# Recognizing ribosomal protein eL31 with a helical minibinder

An asparagine lies along a strand of large ribosomal subunit protein eL31 from Thermocladium, and several side chains of an 82-residue minibinder gathered around it. Nearby, the target presented lysines, arginines, a histidine and a small hydrophobic patch. None of the binders described here was made or assayed, so their structures and binding effects are all predictions.

Target sequence: MSEQQEKKTVNEITMNVNLRRTREVSRTKRTPYAIRMLKSLASRHLHVDADKVGISQSLNEAVWSRGIQKPPRKIKVKLIKYEDGSALIDLAAEQ

Starting binder: SKKEIIKYAEKLEDEAFNVFLDSGISNSDKIIRIEKIMAKGEKVVKLVEDDPEFKDEVDEFYDFKEDILDTLEERYRKELNQ

In silico complex, binder last:
Amino acid sequence: MSEQQEKKTVNEITMNVNLRRTREVSRTKRTPYAIRMLKSLASRHLHVDADKVGISQSLNEAVWSRGIQKPPRKIKVKLIKYEDGSALIDLAAEQ
Amino acid sequence: SKKEIIKYAEKLEDEAFNVFLDSGISNSDKIIRIEKIMAKGEKVVKLVEDDPEFKDEVDEFYDFKEDILDTLEERYRKELNQ
């Protein structure tokens, strides 16, 4: 099956994530660091390998929307674990 | 040892996360229980929080506490406005 086939969800968690620690790294590394923070969070909470955690297009756009130096300070996400042991982090809708 | 302190804090994080995920516990009760669990974790994390070897684990502990409580307080506030 292609990557367009929907995988079966085992677990789905919506939560707020604080990204303010990105300010502890150099300005040119902040947005990549935010992505690493998100992947680490999903890996820990869903018990999946970090290299099997994907970032959705919408989440990537939200994190990068103000450029490499200005990731959002807080973001609401949906953590999705699939049956095959992979995971996806998606942007959660406000409301 | 410091490694054992970190393992204990991680065990408390897992305990708090199980409460967070439990659909049988109200949001207000989740907040109360998780605050107690994380307070225990904070007491032990303070024993190692100045050691750079454990900076990532300490930062993750406080990030975790903030993230889940912020999420639950938002959920509870929305319940009260409904």
């Amino acid at each position: 099956m292609s990557e367009q086939q929907e995988k079966k969800t085992v677990n789905e968690i919506t939560m707020n994530v604080n990204l303010r620690r990105t300010r502890e790294v150099s300005r040119t590394k902040r947005t990549p660091y935010a992505i690493r923070m998100l992947k680490s969070l999903a890996s820990r909470h869903l018990h999946v390998d970090a290299d099997k955690v994907g970032i959705s297009q919408s989440l990537n756009e939200a994190v990068w929307s103000r450029g490499i130096q200005k990731p959002p300070r807080k973001i609401k996400v949906k953590l999705i674990k699939y049956e095959d042991g992979s995971a996806l982090i998606d942007l959660a809708a406000e409301q | 040892s410091k490694k054992e302190i970190i393992k204990y804090a991680e065990k408390l994080e897992d305990e708090a996360f199980n409460v967070f995920l439990d659909s049988g516990i109200s949001n207000s009760d989740k907040i109360i229980r998780i605050e107690k669990i994380m307070a225990k974790g904070e007491k032990v994390v303070k024993l190692v929080e100045d050691d750079p070897e454990f900076k990532d684990e300490v930062d993750e502990f406080y990030d975790f506490k903030e993230d889940i409580l912020d999420t639950l307080e938002e959920r509870y506030r929305k319940e009260l406005n409904q």

The binder's third helix followed the target strand that carries this asparagine, N16, and reached the target's R20, R21, K74 and K76. Its first helix faced the target's I13, H45 and R44. Each candidate carried one change and was compared with the baseline, the best design up to that point.

## The strand edge

The first candidate carried D67N. The binder's D67 rested against the target's N16 and V17 and formed a hydrogen bond with the backbone of N18. The modelled interaction got stronger, and this candidate became the baseline. N67 made the same contacts, so these alone did not explain the gain. Plausibly, a neutral amide cost less than a carboxylate to withdraw from water against an uncharged stretch of strand.

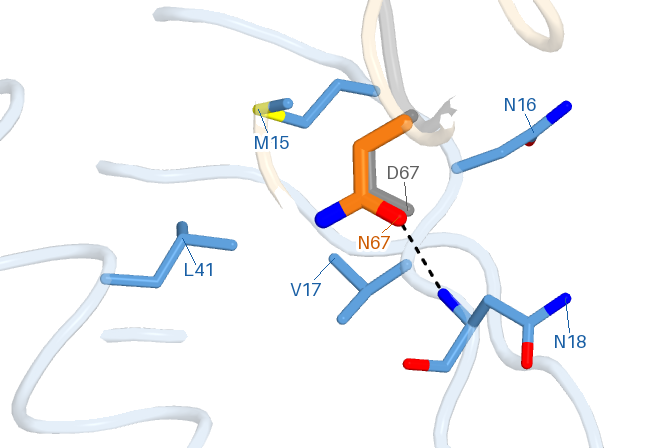
D67N beside the target's M15, N16, V17, N18 and L41, with the old side chain in gray, the new one in orange and target residues in blue. Each close-up shows one of several predicted models, with close polar atoms joined by dashes; the description keeps to bonds found in a majority of the models.

## The hydrophobic patch and its rim

F17L altered the binder's first helix, where the phenylalanine ring lay against the target's I13 and H45. This candidate was a much poorer predicted binder. It could not be placed reliably on the target, so no new contacts could be read. Leucine is also hydrophobic, which suggested that the size or flat face of the ring mattered.

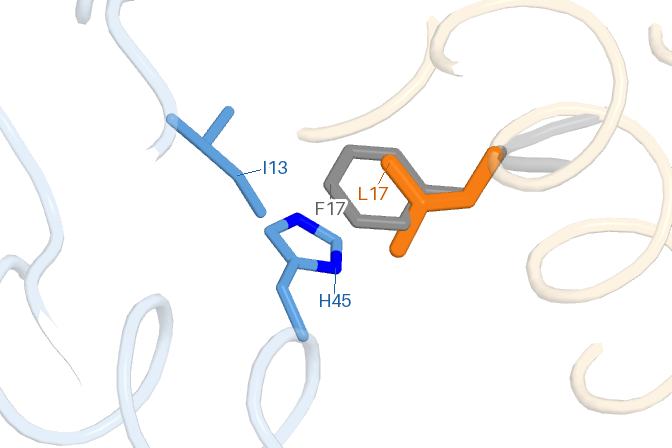
F17L, overlaid on the baseline's pose, with the target's I13 and H45.

E10V replaced a binder glutamate that leaned on the target's R44. The modelled interaction stayed about the same, and the baseline was retained. Valine only grazed R44, while the binder's E60 came into contact with that arginine. The glutamate's contribution was apparently small or easily replaced.

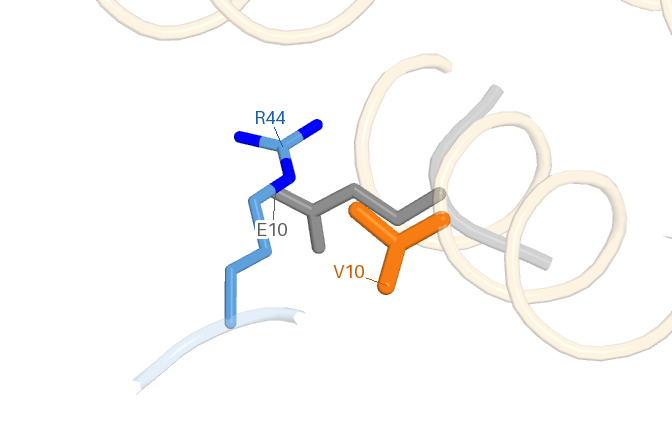
E10V near the target's R44.

## The basic residues flanking the strand

On the binder's third helix, E66 lay against the target's N18, hydrogen-bonded to it and formed a salt bridge with R20. The next candidate carried E66R. Its modelled interaction was far weaker, with no dependable bound arrangement. The likely cause was that a favorable ion pair had given way to one arginine facing another.

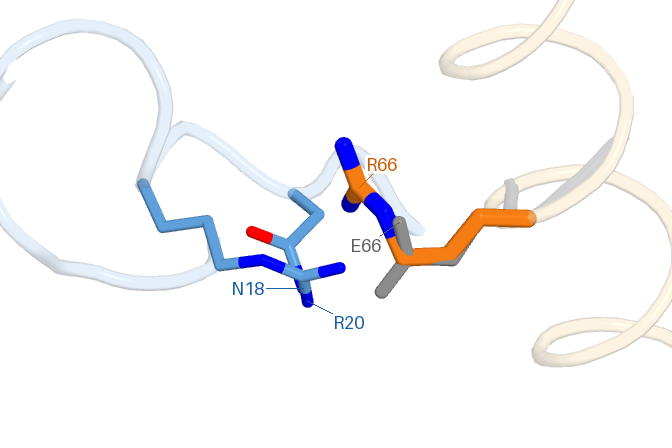
E66R, overlaid on the baseline's pose, with the target's N18 and R20.

D70N applied the aspartate-to-asparagine change one turn beyond binder position 67. D70 had a hydrogen bond to the target's N16 and a salt bridge to its K74. The result was a much poorer predicted binder whose position on the target was uncertain. Asparagine can still form hydrogen bonds but cannot form an ion pair, so the charge was probably essential here. Unlike D67, this aspartate had a positive partner.

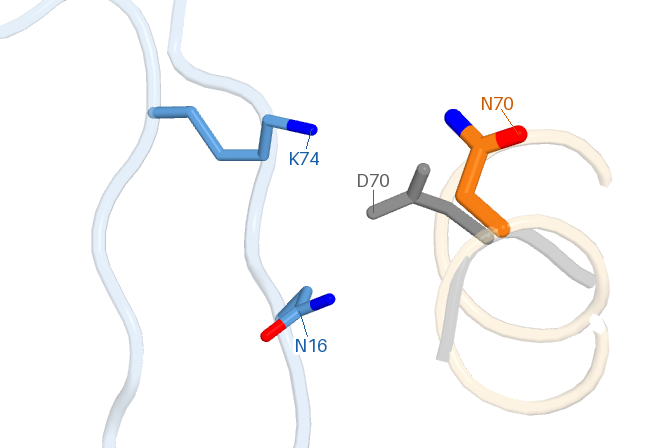
D70N, overlaid on the baseline's pose, with the target's N16 and K74.

Another turn along, E74R replaced a binder glutamate that hydrogen-bonded to the target's N16 and paired with its K76. The modelled interaction weakened sharply, and no trustworthy complex emerged. A bulky positive side chain probably sat badly near the target's K74 and K76.

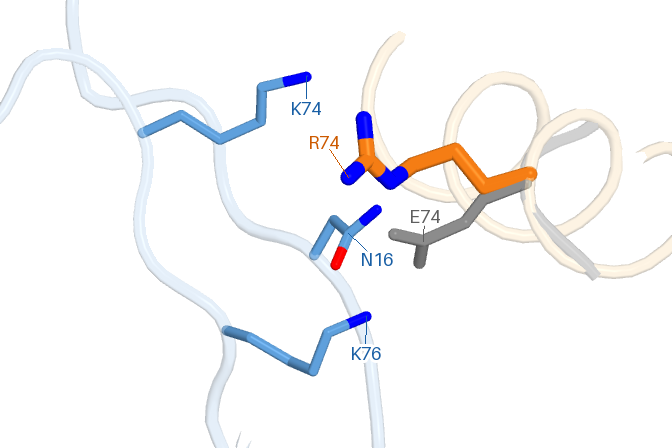
E74R, overlaid on the baseline's pose, with the target's N16, K74 and K76.

## The patch and the periphery

F17D put an acid in place of the binder ring that covered the target's I13 and H45. It gave a far poorer predicted binder, without a well-defined binding mode. Although acids paired with many residues of this site, a short carboxylate presumably could not stand in for a broad nonpolar surface.

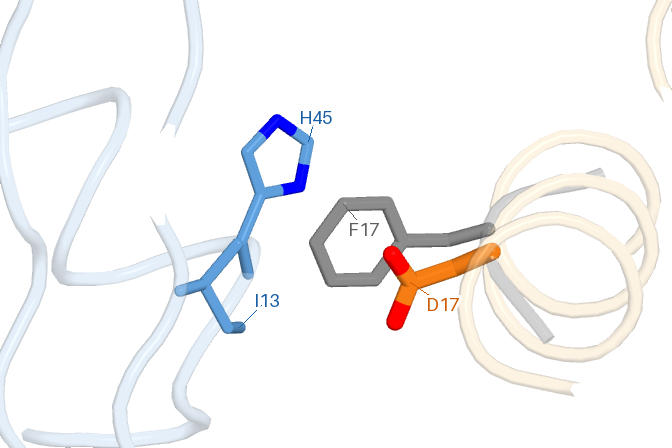
F17D, overlaid on the baseline's pose, with the target's I13 and H45.

D56H changed a residue of the binder's third helix that had no persistent contact with the target. This candidate was a better predicted binder and became the baseline, which now carried both D67N and D56H. The histidine found no steady partner either, and the binder's N67 lost its contact with the target's N16. The contacts did not account for the improvement. An indirect effect on the acid-rich helix was possible but remained conjecture.

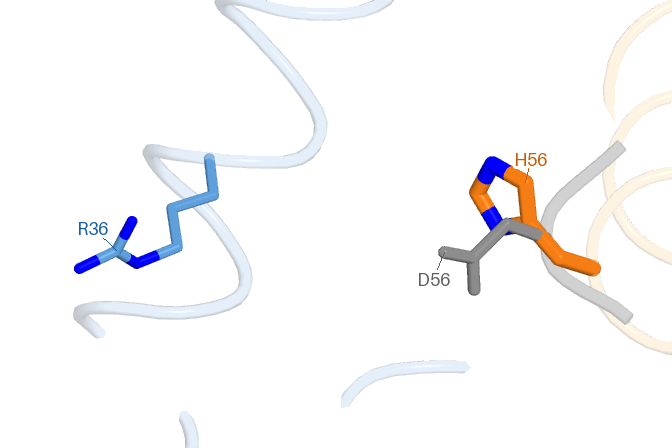
D56H with the target's R36.

In this baseline the binder's E10 only brushed the target's R44, and the next candidate carried E10Q. The modelled interaction was essentially unchanged, so the change was not adopted. Glutamine made no lasting contact with the target, suggesting that the negative charge had been contributing little.

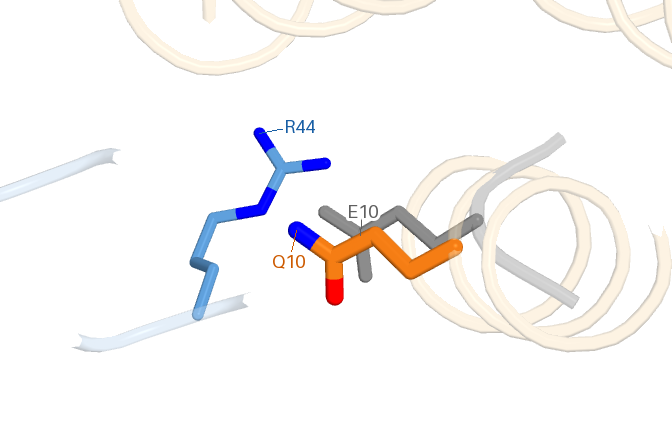
E10Q near the target's R44.

I6V shortened a side chain near the start of the binder's first helix, where isoleucine had no regular contact with the target. The candidate was neither a better nor a poorer predicted binder, and I6 stayed. Valine likewise remained clear of the target, and the helix seemed to tolerate the loss of a methyl group.

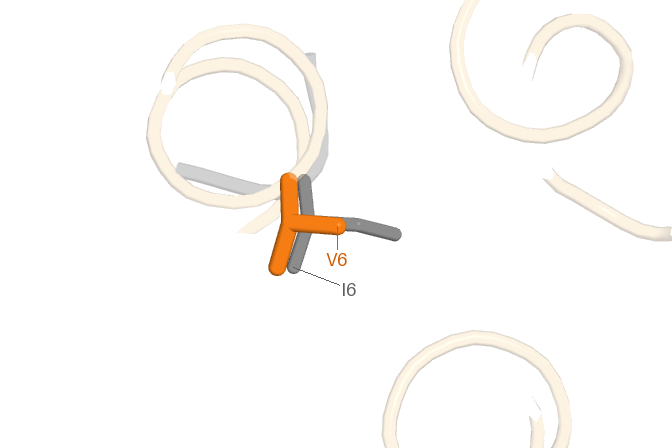
I6V, with no target residue close enough to be drawn.

F20G removed the side chain of a binder phenylalanine that lightly touched the target's I13, T14 and M15. The modelled interaction got weaker, and the candidate was set aside. Glycine kept only a glancing contact with I13. Elsewhere, the binder's E60, N67 and I68 came against the target's R44, N16 and M15, respectively, without making up the loss. The ring's light contacts may have added up, or glycine, a poor helix former, may have loosened the helix that carries F17.

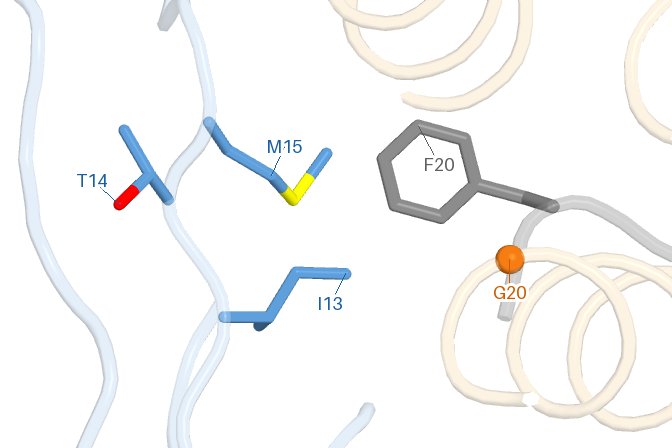
F20G beside the target's I13, T14 and M15.

## Around the target's R44 and H45

E10D kept the charge at binder position 10 but shortened the glutamate that skimmed the target's R44. It made no appreciable difference to the modelled interaction and was not carried forward. Aspartate touched R44 just as faintly, so reach seemed to matter no more than charge had.

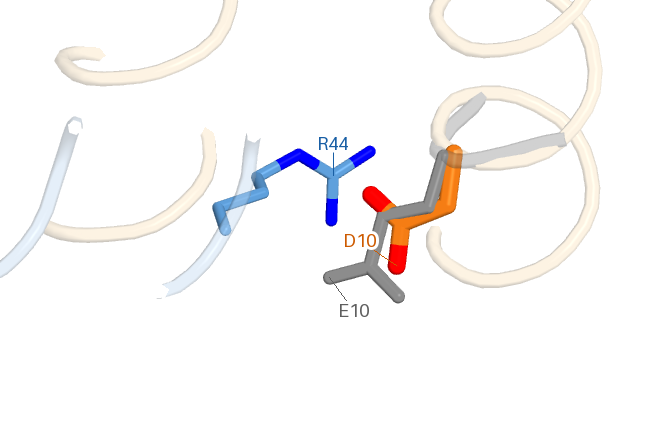
E10D near the target's R44.

E13Q neutralized a binder glutamate that formed a salt bridge with the target's R44. This candidate was about as good a predicted binder as the baseline, which stood. Glutamine held no steady contact, so the bridge had gone at little apparent cost. The binder's D14, which also paired with R44 in the baseline, may have been sufficient, and ion pairs exposed to water often contribute little.

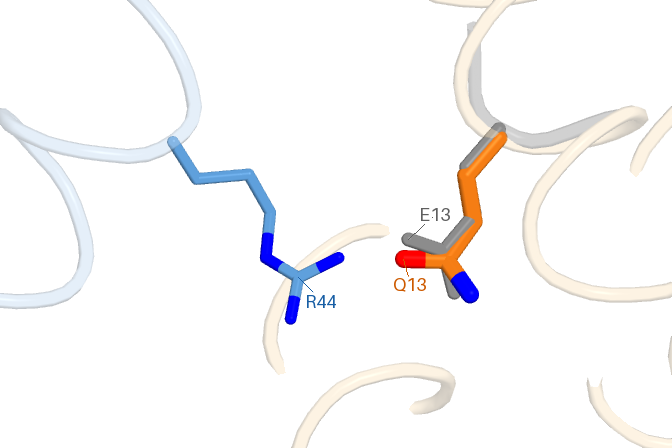
E13Q near the target's R44.

F17Q offered the target's I13 and H45 a neutral, polar side chain in place of the binder's ring. The modelled interaction became much weaker, and the complex could not be modelled with confidence. Leucine, aspartate and glutamine differ widely in polarity, yet all fared alike here. The simplest inference was that the patch needed the large aromatic surface that each of them lacked.

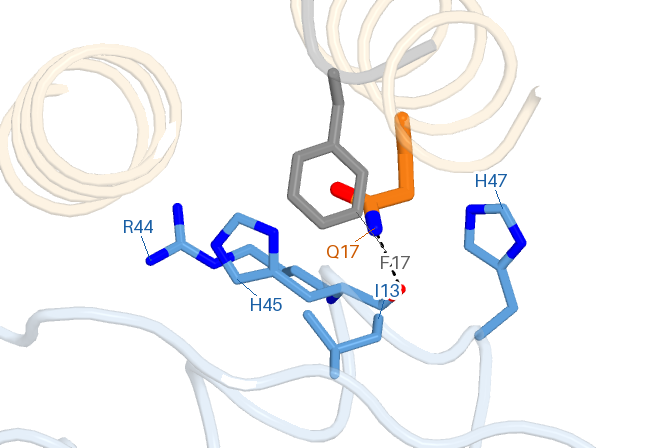
F17Q with the target's I13, R44, H45 and H47.

## Charged partners across the site

D63N changed a binder aspartate that lay against the target's R21 and formed a salt bridge with it. The candidate was a poorer predicted binder and was dropped. N63 left R21 and hydrogen-bonded to the target's N18 instead. The binder's N67 also regained contact with the target's N16, and its K78 bonded to the backbone of the target's Q95. These neutral contacts apparently did not repay the lost ion pair.

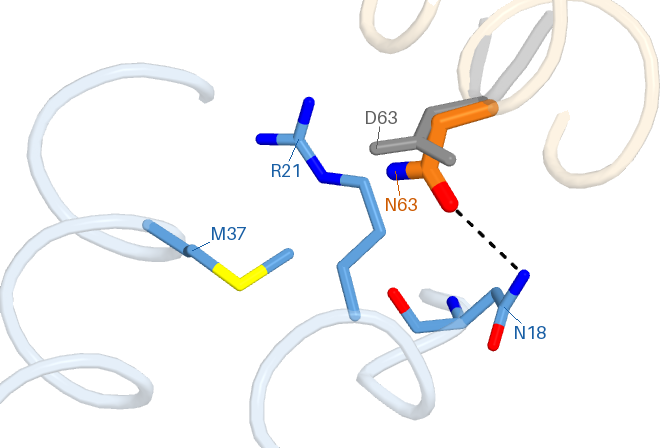
D63N among the target's N18, R21 and M37.

E74R was then tried on the baseline containing H56. Here the binder's E74 bonded to the target's N16 and paired with its K76, while lying close to the like charge of its E94. The modelled interaction was again far weaker, and the binder had no reliable placement. Any attraction between the arginine and E94 was seemingly outweighed by its poor match with the nearby lysines.

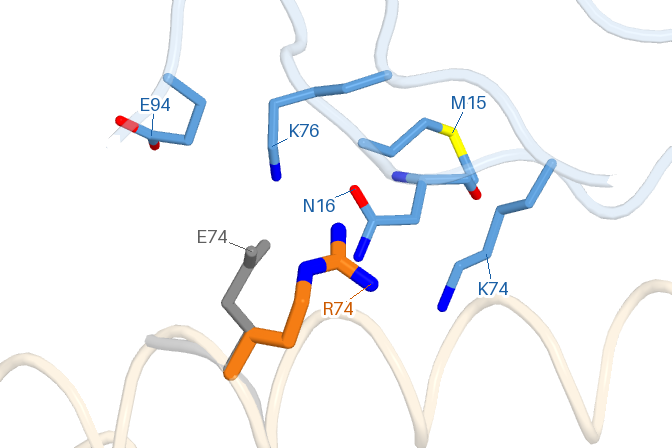
E74R, overlaid on the baseline's pose, with the target's M15, N16, K74, K76 and E94.

E10N placed a short amide where the binder's glutamate had marginal contact with the target's R44. The modelled interaction held level, and the baseline remained. Asparagine just reached R44, and the binder's N67 touched the target's N16 again. With valine, glutamine, aspartate and asparagine all tolerated, position 10 appeared to play little part in recognition.

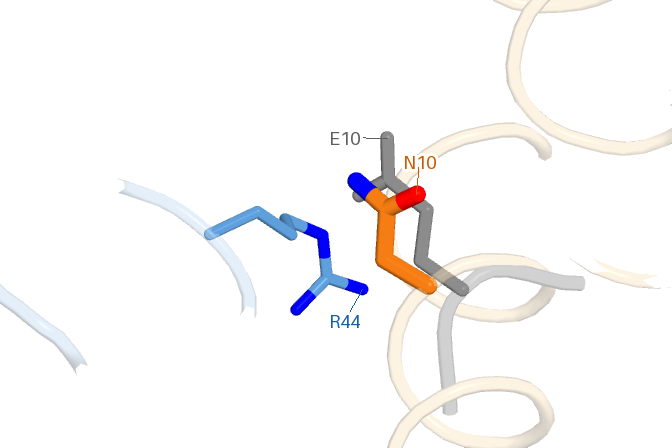
E10N near the target's R44.

E74D shortened the binder acid that engaged the target's N16 and K76 near E94. This was an equally good predicted binder, or nearly so, and it did not displace the baseline. Aspartate kept the hydrogen bond to N16 and lost both the K76 salt bridge and the close approach to E94. The binder's N67 met the target's N16, and its K78 lay against the target's Q95 and bonded to its backbone. Losses and gains may have balanced. Read alongside E74R, this suggested that an acid able to bond with N16 mattered more than the K76 bridge itself.

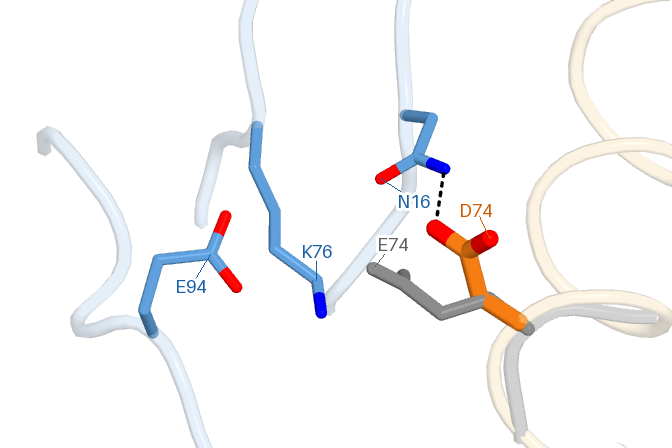
E74D with the target's N16, K76 and E94.

## What the target asks of a binder

The best design carried D56H and D67N. It was a far better predicted binder than the starting design, and its interface was modelled with confidence.

Final binder: SKKEIIKYAEKLEDEAFNVFLDSGISNSDKIIRIEKIMAKGEKVVKLVEDDPEFKHEVDEFYDFKENILDTLEERYRKELNQ

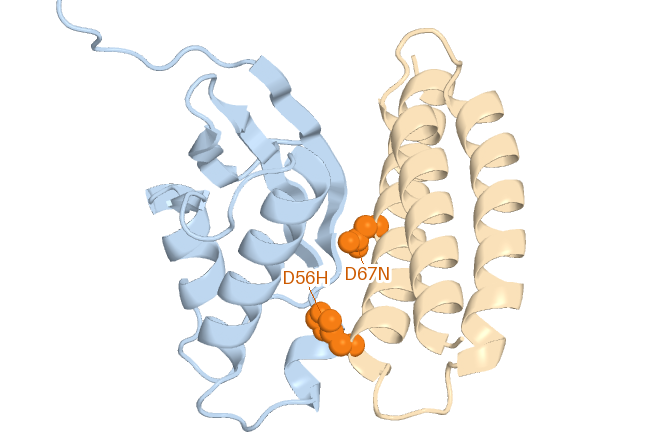
The whole final complex, with the target in pale blue, the binder in pale orange and the side chains that differ from the start as orange spheres.

The predictions favored an aromatic anchor on the binder's first helix and a row of acids on its third. Binder F17 covered the target's I13 and H45 and tolerated none of the smaller replacements tried, while F20 was preferable to glycine. Binder D63, E66 and D70 paired with the target's R21, R20 and K74, respectively, and position 74 accepted either acid as a partner for the target's N16.

Negative charge was not favored everywhere. Binder position 67, against the target's strand backbone, did better with a neutral amide, and position 56 did better with histidine for reasons the contacts did not reveal. Binder positions 6, 10 and 13 tolerated the changes tried. The predictions argued against removing either phenylalanine ring, neutralizing D63 or D70, and placing arginine at binder position 66 or 74, where it would face the target's own positive charges.